# Shaping a minibinder for a LEA type 2 protein

The target is a LEA type 2 family protein from Cryomorphaceae. Its binding site is a largely hydrophobic helical surface, bordered by loops and a strand.

Target sequence: MQTFLRSKALFPLLSLVLLLTSCTYENVDVEDVTGVKIQKLDKNGISFTAKLKINNPNNYKIHITSTDADLFLDGRKAGKAELENKMVIPANFNDEIEAKVRTDFEGGSLQLIPIILGAAVSKRVSLQAKGTLKARSFIIGQKFDFDYSHEAKF

Starting binder, 70 residues: SKFKKLPFDYKGKVDKIRMLQDLDTGYLYLIAKIETKVYSFELDKNGNMLDMEIYDSLKEYREDIKKKYQ

Predicted complex (target, then binder):
Amino acid sequence: MQTFLRSKALFPLLSLVLLLTSCTYENVDVEDVTGVKIQKLDKNGISFTAKLKINNPNNYKIHITSTDADLFLDGRKAGKAELENKMVIPANFNDEIEAKVRTDFEGGSLQLIPIILGAAVSKRVSLQAKGTLKARSFIIGQKFDFDYSHEAKF
Amino acid sequence: SKFKKLPFDYKGKVDKIRMLQDLDTGYLYLIAKIETKVYSFELDKNGNMLDMEIYDSLKEYREDIKKKYQ
Repeated sequence: MQTFLRSKALFPLLSLVLLLTSCTYENVDVEDVTGVKIQKLDKNGISFTAKLKINNPNNYKIHITSTDADLFLDGRKAGKAELENKMVIPANFNDEIEAKVRTDFEGGSLQLIPIILGAAVSKRVSLQAKGTLKARSFIIGQKFDFDYSHEAKF
Repeated sequence: SKFKKLPFDYKGKVDKIRMLQDLDTGYLYLIAKIETKVYSFELDKNGNMLDMEIYDSLKEYREDIKKKYQ
């Protein structure tokens, strides 16, 4: 049996992999969405702010570097959710942070009209943001899936 | 311009709703009255929103339309 008996290089590689894995940060959690307020709704789209209770137990800050997410209004896709503010989650942080989001309406806006009219009567609309984000520390970057829904008030 | 009235199935609360298509441009105009307010939508022939206005009253809507087309 002659296979892997020349494994002298494996211990350095395993050590390197262990060092890389020891650089991963602990779970950062969105513990609560404490408020969503619509800032602007016009022919071009919707902007809103969301207050997020975030726990970052790590001793380093985390930057949200990009998002690839869709925004839904009462279950109908409105367009891409674009983060307008730079989000930096401080080290050892357990508090609220604000996300500013803009969505430009995509083609086929006619189907959004019933939702806009319904929201005008009720003074609220359900917002759902679903997709992925990339977060980075000085050590490592990671990609996260998310699917958050919350009722927004005007 | 000549306009064609189109059906628009809206099942929510509304006092009046009407959709018109301009036969020359294909543009769509949707006007909805809910209580005192008027909601006005202009779309291109492909259904992309070109304008959306909310008026506090029918009077305000009529004044704005008159002003825009003087």

All structures and binding changes described here are computational predictions, not experimental observations.

The binder lays a sheet across target L110, I113, I116, L117, A120 and V121, using L30, A32, I34, Y39, F41 and L43. Binder F8 and Y10 meet target P114, M49 and M52 flank target K43, and G47 forms backbone hydrogen bonds with target S109 and L110.

Each mutant is made from, and compared with, the template, meaning the best design so far. Residues belong to the binder unless marked as the target's.

## The sheet and its neighboring loops

What happens when F8H, I34E and M49S enter the starting design?

Prediction: This mutant is expected to reduce affinity greatly. It has no reliable placement on the target. The original side chains cover target P114, L117, V121, K43 and S109, so polar replacements probably weaken packing in several places.

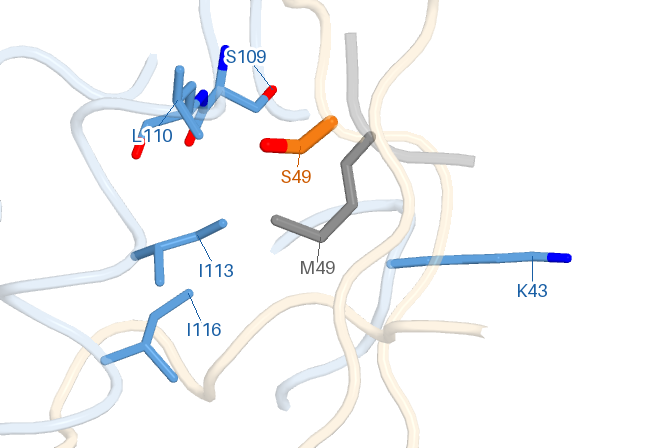
M49S overlaid on the template's pose near target K43 and S109, with the old side chain gray, the new one orange and target residues blue. In every panel, a dashed line is a polar contact in that particular model; a bond that most other predictions lack is treated as absent in the text.

How does the binder respond to K13R, A32G and L43P?

Prediction: Sharply reduced affinity is expected, and the binding mode is uncertain. A32 normally meets target L117, and L43 meets target L110 and I113. Glycine and proline both tend to destabilize strands, making them likelier causes than the conservative K13R.

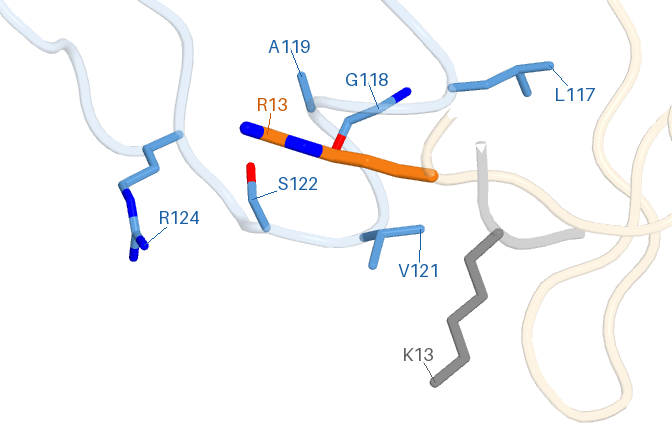
K13R overlaid on the template's pose near target L117 and V121.

What about K13F, L43V and D51R?

Prediction: These mutations are expected to reduce affinity. They shorten the side chain facing target L110 and I113, add a ring near target V121 and put a positive charge near target K43. Charge repulsion is plausible, but no dependable structure emerges to show it.

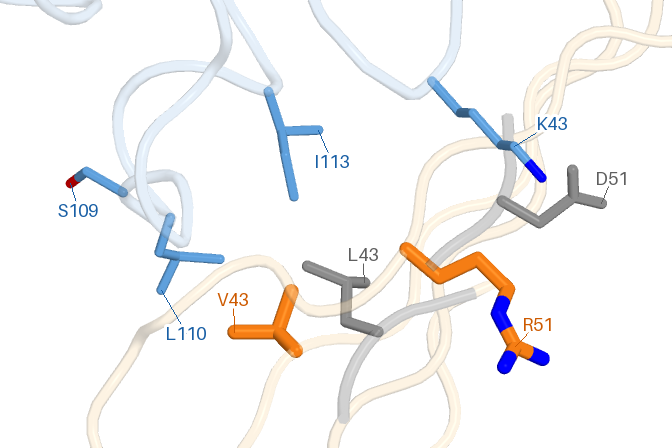
L43V and D51R with target K43, L110 and I113.

Suppose the mutations are Y10H, K13R and F41L. What follows?

Prediction: Expected affinity falls steeply, with no settled binding position. Y10 rests against target P114 and L117, while F41 spans target I113, I116 and L117. Smaller replacements may leave this hydrophobic patch poorly covered.

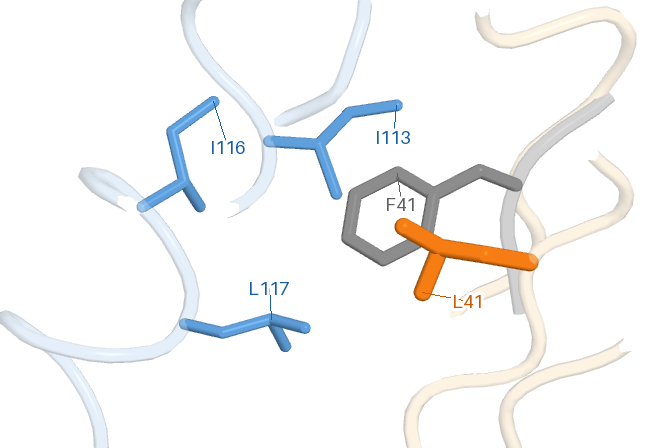
F41L with target I113, I116 and L117.

Where do Y10N, L43R and D51T lead?

Prediction: Together they are expected to reduce affinity greatly. The new contacts are unresolved, but asparagine offers little hydrophobic surface to target P114 and L117, and arginine's charge probably sits poorly against target L110 and I113.

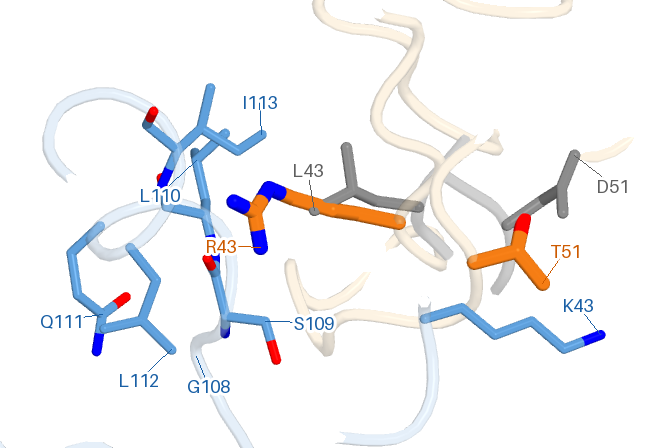
L43R and D51T overlaid on the template's pose near target K43, L110 and I113.

What do Y39W, L43V and M52L do?

Prediction: This combination is expected to enhance affinity, and it becomes the template. Whereas Y39 meets target L117 and A120, the larger W39 also reaches target L41, I116 and F154. V43 keeps target L110 but loses I113, and L52 keeps target L41, D42 and K43 but loses I116.

Elsewhere, Y10 gains a hydrogen bond to the backbone of target G118, E35 a salt bridge with target K123, and M49 contact with target F105. F8 leaves target P114, and I34 leaves target L117. Tryptophan's broader coverage is an attractive explanation, although its effect is not isolated.

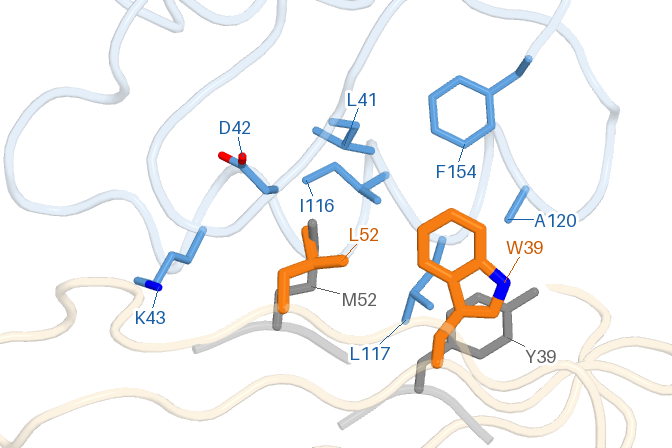
Y39W and M52L with target L41, K43, I116, L117 and F154.

## Around the target's helical face

How do Y10I, V14S and L30A compare with this template?

Prediction: Affinity is expected to stay about the same, so the template stands. I10 still covers target P114 and L117, without the hydrogen bond to target G118. S14 leaves target V121, A30 only grazes target I113, V43 and G47 lose target L110, and N48 loses its hydrogen bond to target G108. New contacts from F8 to target P114 and from L28 to target L110 may compensate.

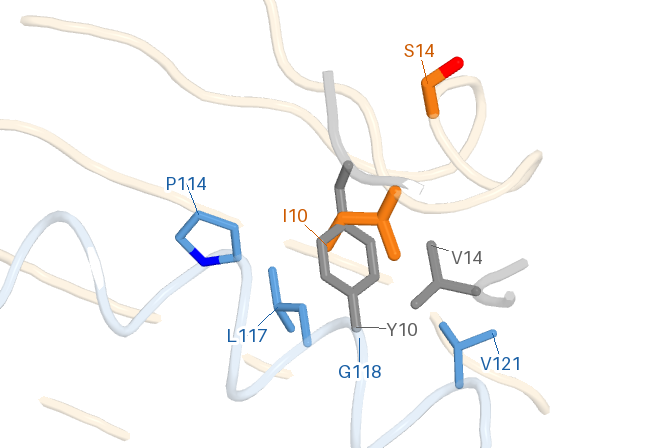
Y10I and V14S near target P114, L117 and V121, with the template overlaid on the new pose.

What is the effect of F8Y, L20Y and I65M?

Prediction: Enhanced affinity is expected, and all three mutations carry forward. Y8 brushes target I113 and P114, where F8 has no steady contact. Positions 20 and 65 make no lasting contact before or after, so the interface does little to explain this gain.

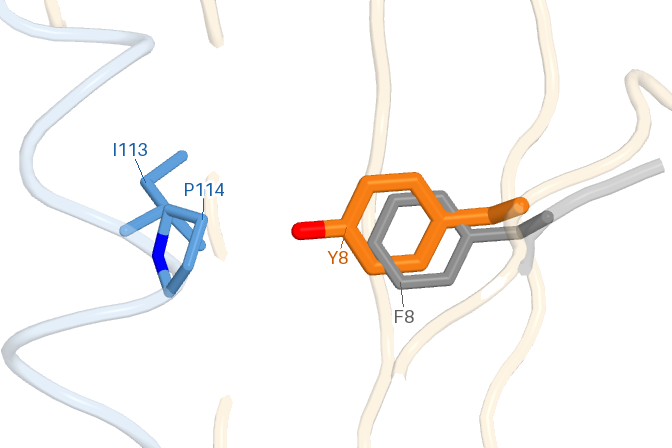
F8Y with target I113 and P114.

Now take Y8Q, A32L and F41H. Which way does the prediction move?

Prediction: The mutant is expected to reduce affinity severely, and its placement is unreliable. Leucine may crowd the spot where A32 meets target L117, while histidine brings polarity to the patch formed by target I113, I116 and L117.

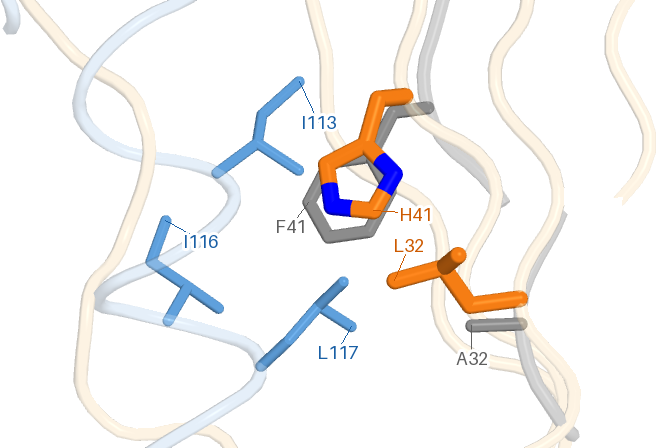
F41H and A32L overlaid on the template's pose near target I113, I116 and L117.

What comes of W39M, F41N and N48T?

Prediction: A large reduction in affinity is expected, with no clear bound arrangement. Both rings covering target I116 and L117 disappear, probably hollowing out the center of the interface. N48's hydrogen bond to the backbone of target G108 is also at risk.

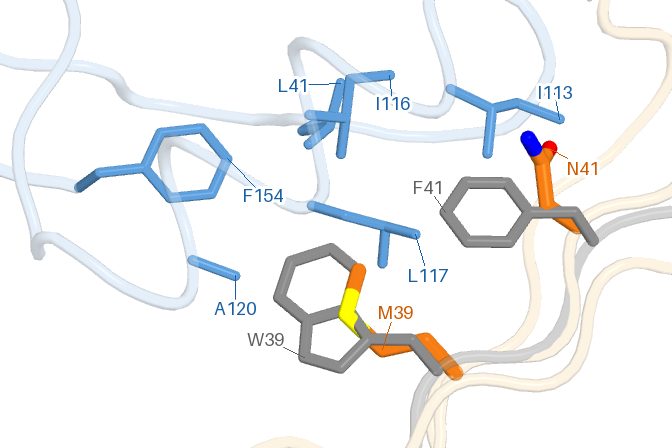
W39M and F41N overlaid on the template's pose near target I116, L117 and F154.

How do I17K, F41L and D51P fare?

Prediction: They are expected to reduce affinity greatly. The binder docks differently: its L41 meets target V36, I38, V125 and L127, with a backbone hydrogen bond to target V125. K17 and P51 lose the light contacts with target L117 and K43. A charge near the hydrophobic patch, a missing ring and a proline within a strand could each disfavor the original arrangement.

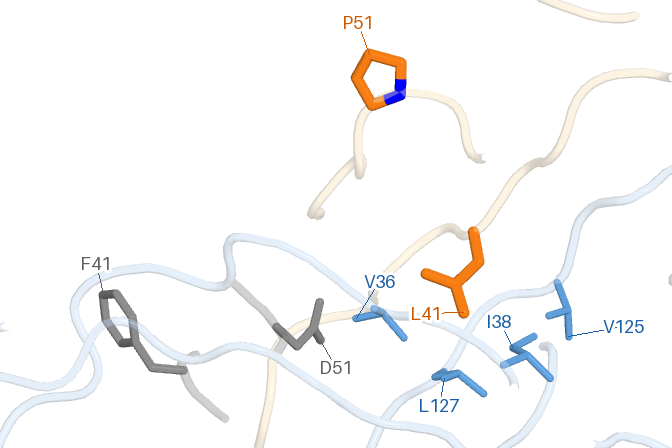
F41L and D51P with target V36, I38, V125 and L127, the template overlaid on the new pose.

And if F41L comes with E35R and L50F?

Prediction: Expected affinity is again much reduced, and no trustworthy complex appears. E35R turns the salt-bridge partner of target K123 into a like charge, while L50F enlarges a side chain near target K43. Every mutant replacing F41 fares badly, suggesting that its ring matters, although it never changes alone.

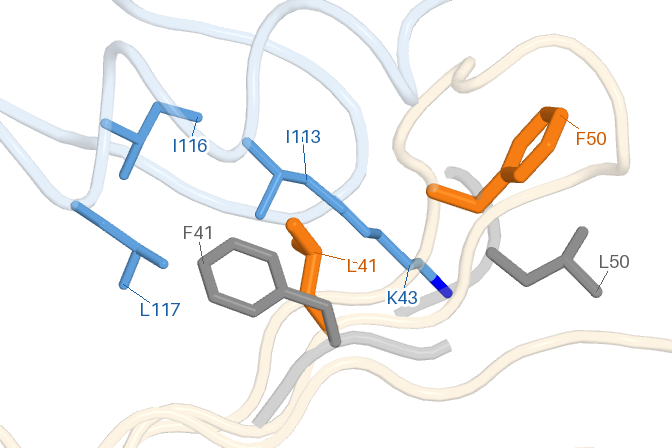
F41L and L50F overlaid on the template's pose near target K43, I113, I116 and L117.

What should we expect from I17L, W39Y and R62K?

Prediction: This set is expected to reduce affinity sharply, leaving the binding mode undefined. Tyrosine probably gives up W39's reach to target L41, I116 and F154. Yet the starting design docks with Y39, so I17L near target L117, or R62K outside the interface, may contribute.

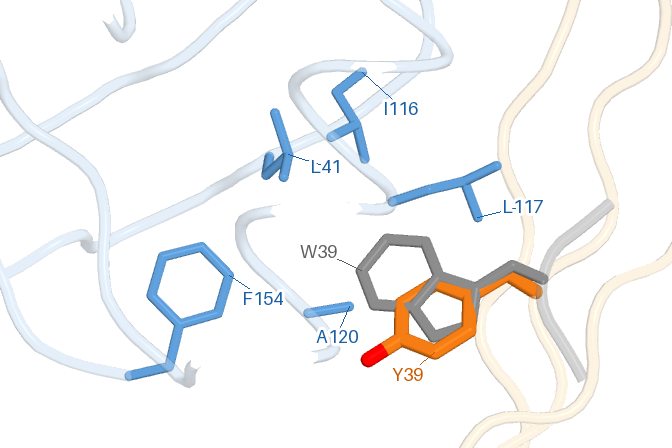
W39Y with target L41, I116, L117 and F154.

## The sheet's edge and target K43

What changes with D22Q, L30I and D51E?

Prediction: The mutant is expected to enhance affinity and takes over as the template. D51 only skims target K43, whereas E51, one carbon longer, forms a salt bridge with it. I30 preserves contact with target I113, and position 22 stays off the interface. The salt bridge is a plausible source of the gain, though the other mutations may share the credit.

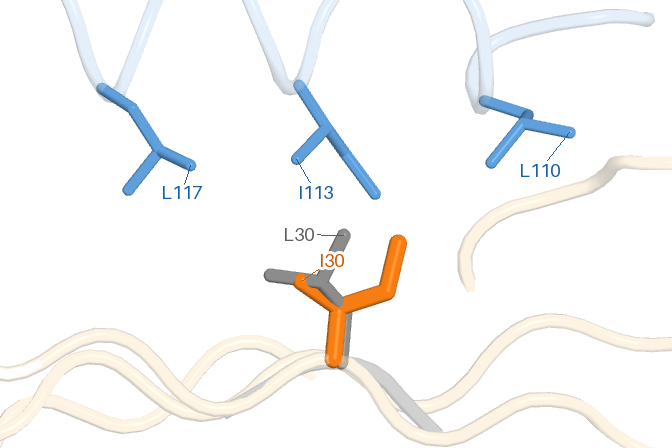
L30I with target L110, I113 and L117.

How does this template take I17V, M49G and L50V?

Prediction: Greatly reduced affinity is expected. M49 nestles among target K43, F105, S109 and I113, with a backbone hydrogen bond to target S109, while G49 merely brushes target E106 and G108. V17 gains packing against target L117 and V50 against target F105, but W39 loses target I116, L117 and F154. Removing methionine may loosen the fit well beyond its own loop.

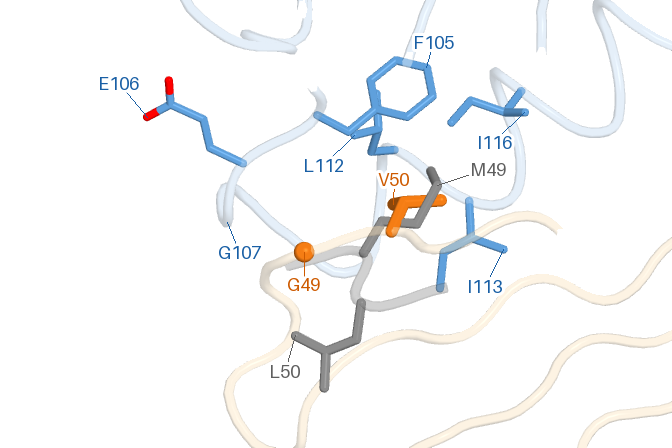
M49G and L50V near target F105, E106 and I113, with the template overlaid on the new pose.

What results from K13S, M49Q and L50Y?

Prediction: These are expected to reduce affinity by a wide margin, and the contacts cannot be assigned reliably. Glutamine resembles methionine in length, but its amide probably suits target F105 and I113 poorly. K13 and L50 have only light contacts to lose, with target V121 and K43 respectively.

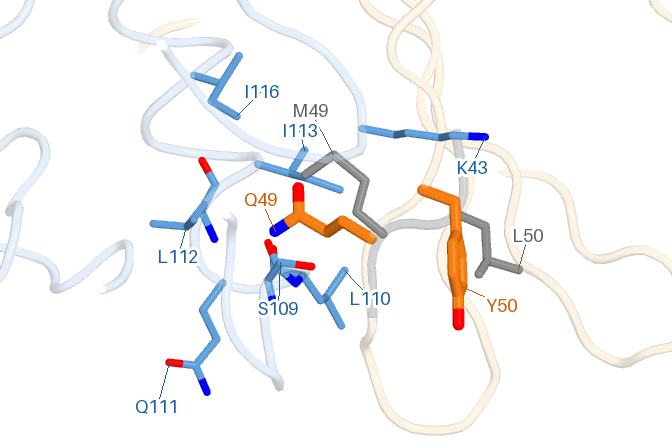
M49Q and L50Y overlaid on the template's pose near target K43, S109 and I113.

Consider K13N, I17M and M49Y. How do they compare?

Prediction: Affinity is expected to drop far below the template's, with no convincing placement. Tyrosine may be too bulky and rigid for M49's niche beside target F105 and I113. The changes at positions 13 and 17, near target V121 and L117, could also matter.

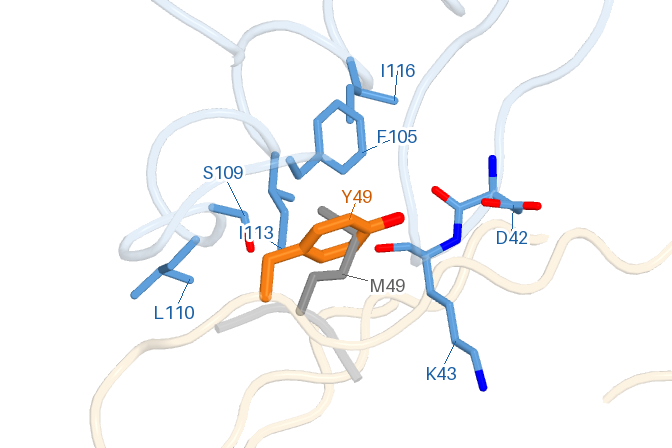
M49Y overlaid on the template's pose near target K43, F105 and I113.

What do V14I, G47E and L52S bring?

Prediction: The combination is expected to reduce affinity greatly. S52 hydrogen-bonds to the backbone of target K43 but gives up target L41 and D42. E47 lies against target L110 and keeps that backbone bond, while losing the one to target S109. Y10 also loses target L117, W39 target F154, and N48 target G108. Added packing by I14 and I34 against target L117, and a backbone bond from M49 to target G108, apparently cannot compensate.

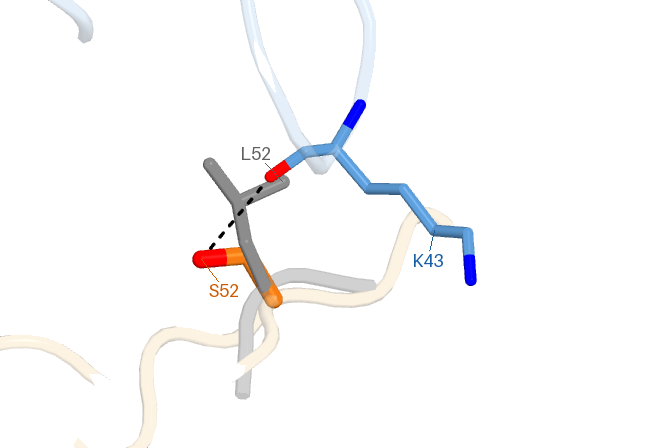
L52S beside target K43, with the template overlaid on the new pose.

Where do I30M, E35A and L52Y leave the design?

Prediction: Much reduced affinity is expected, and the bound position is unclear. Alanine cannot form E35's salt bridge with target K123. Methionine may fit target I113 less neatly, and tyrosine may crowd target L41, D42 and K43.

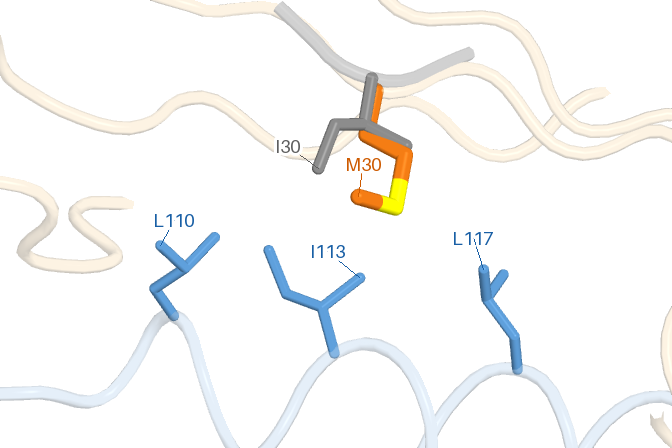
I30M overlaid on the template's pose near target L110, I113 and L117.

## The whole interface

The best design carries F8Y, L20Y, D22Q, L30I, Y39W, L43V, D51E, M52L and I65M. Its interface is modelled with confidence, and its mutations together are expected to enhance affinity greatly over the start.

Final sequence: SKFKKLPYDYKGKVDKIRMYQQLDTGYLYIIAKIETKVWSFEVDKNGNMLELEIYDSLKEYREDMKKKYQ

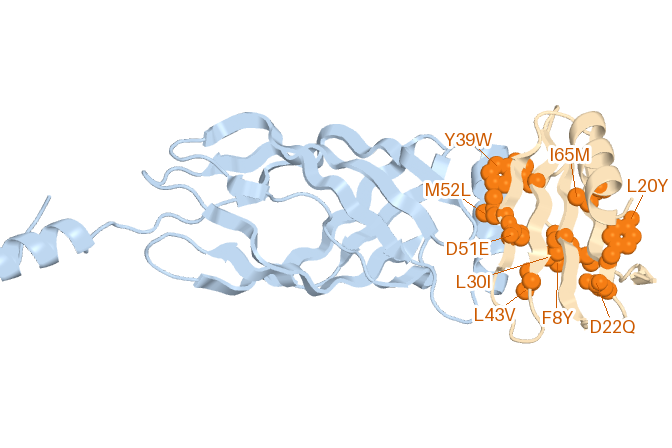
The final complex, with the target pale blue, the binder pale orange and side chains that differ from the start as orange spheres.

What does this target want from a binder? Because the mutations come in groups, preferences at single positions are inferences. The predictions favor an aromatic center, with F41 over target I113, I116 and L117 and W39 extending to target A120 and F154. Around it they favor a small A32 and aliphatic I30, I34, V43 and L52, with flexible, hydrophobic M49 beside target F105. Position 10 appears to accept tyrosine or isoleucine against target P114 and L117.

At the rim, the predictions favor glutamates at 35 and 51, paired with target K123 and K43, and a G47–N48 loop that hydrogen-bonds to the backbone of target G108 through L110. They disfavor mutants that put polar side chains on the hydrophobic face, proline or glycine in the strands, or positive charges beside those lysines, along with those that replace F41, W39 or M49.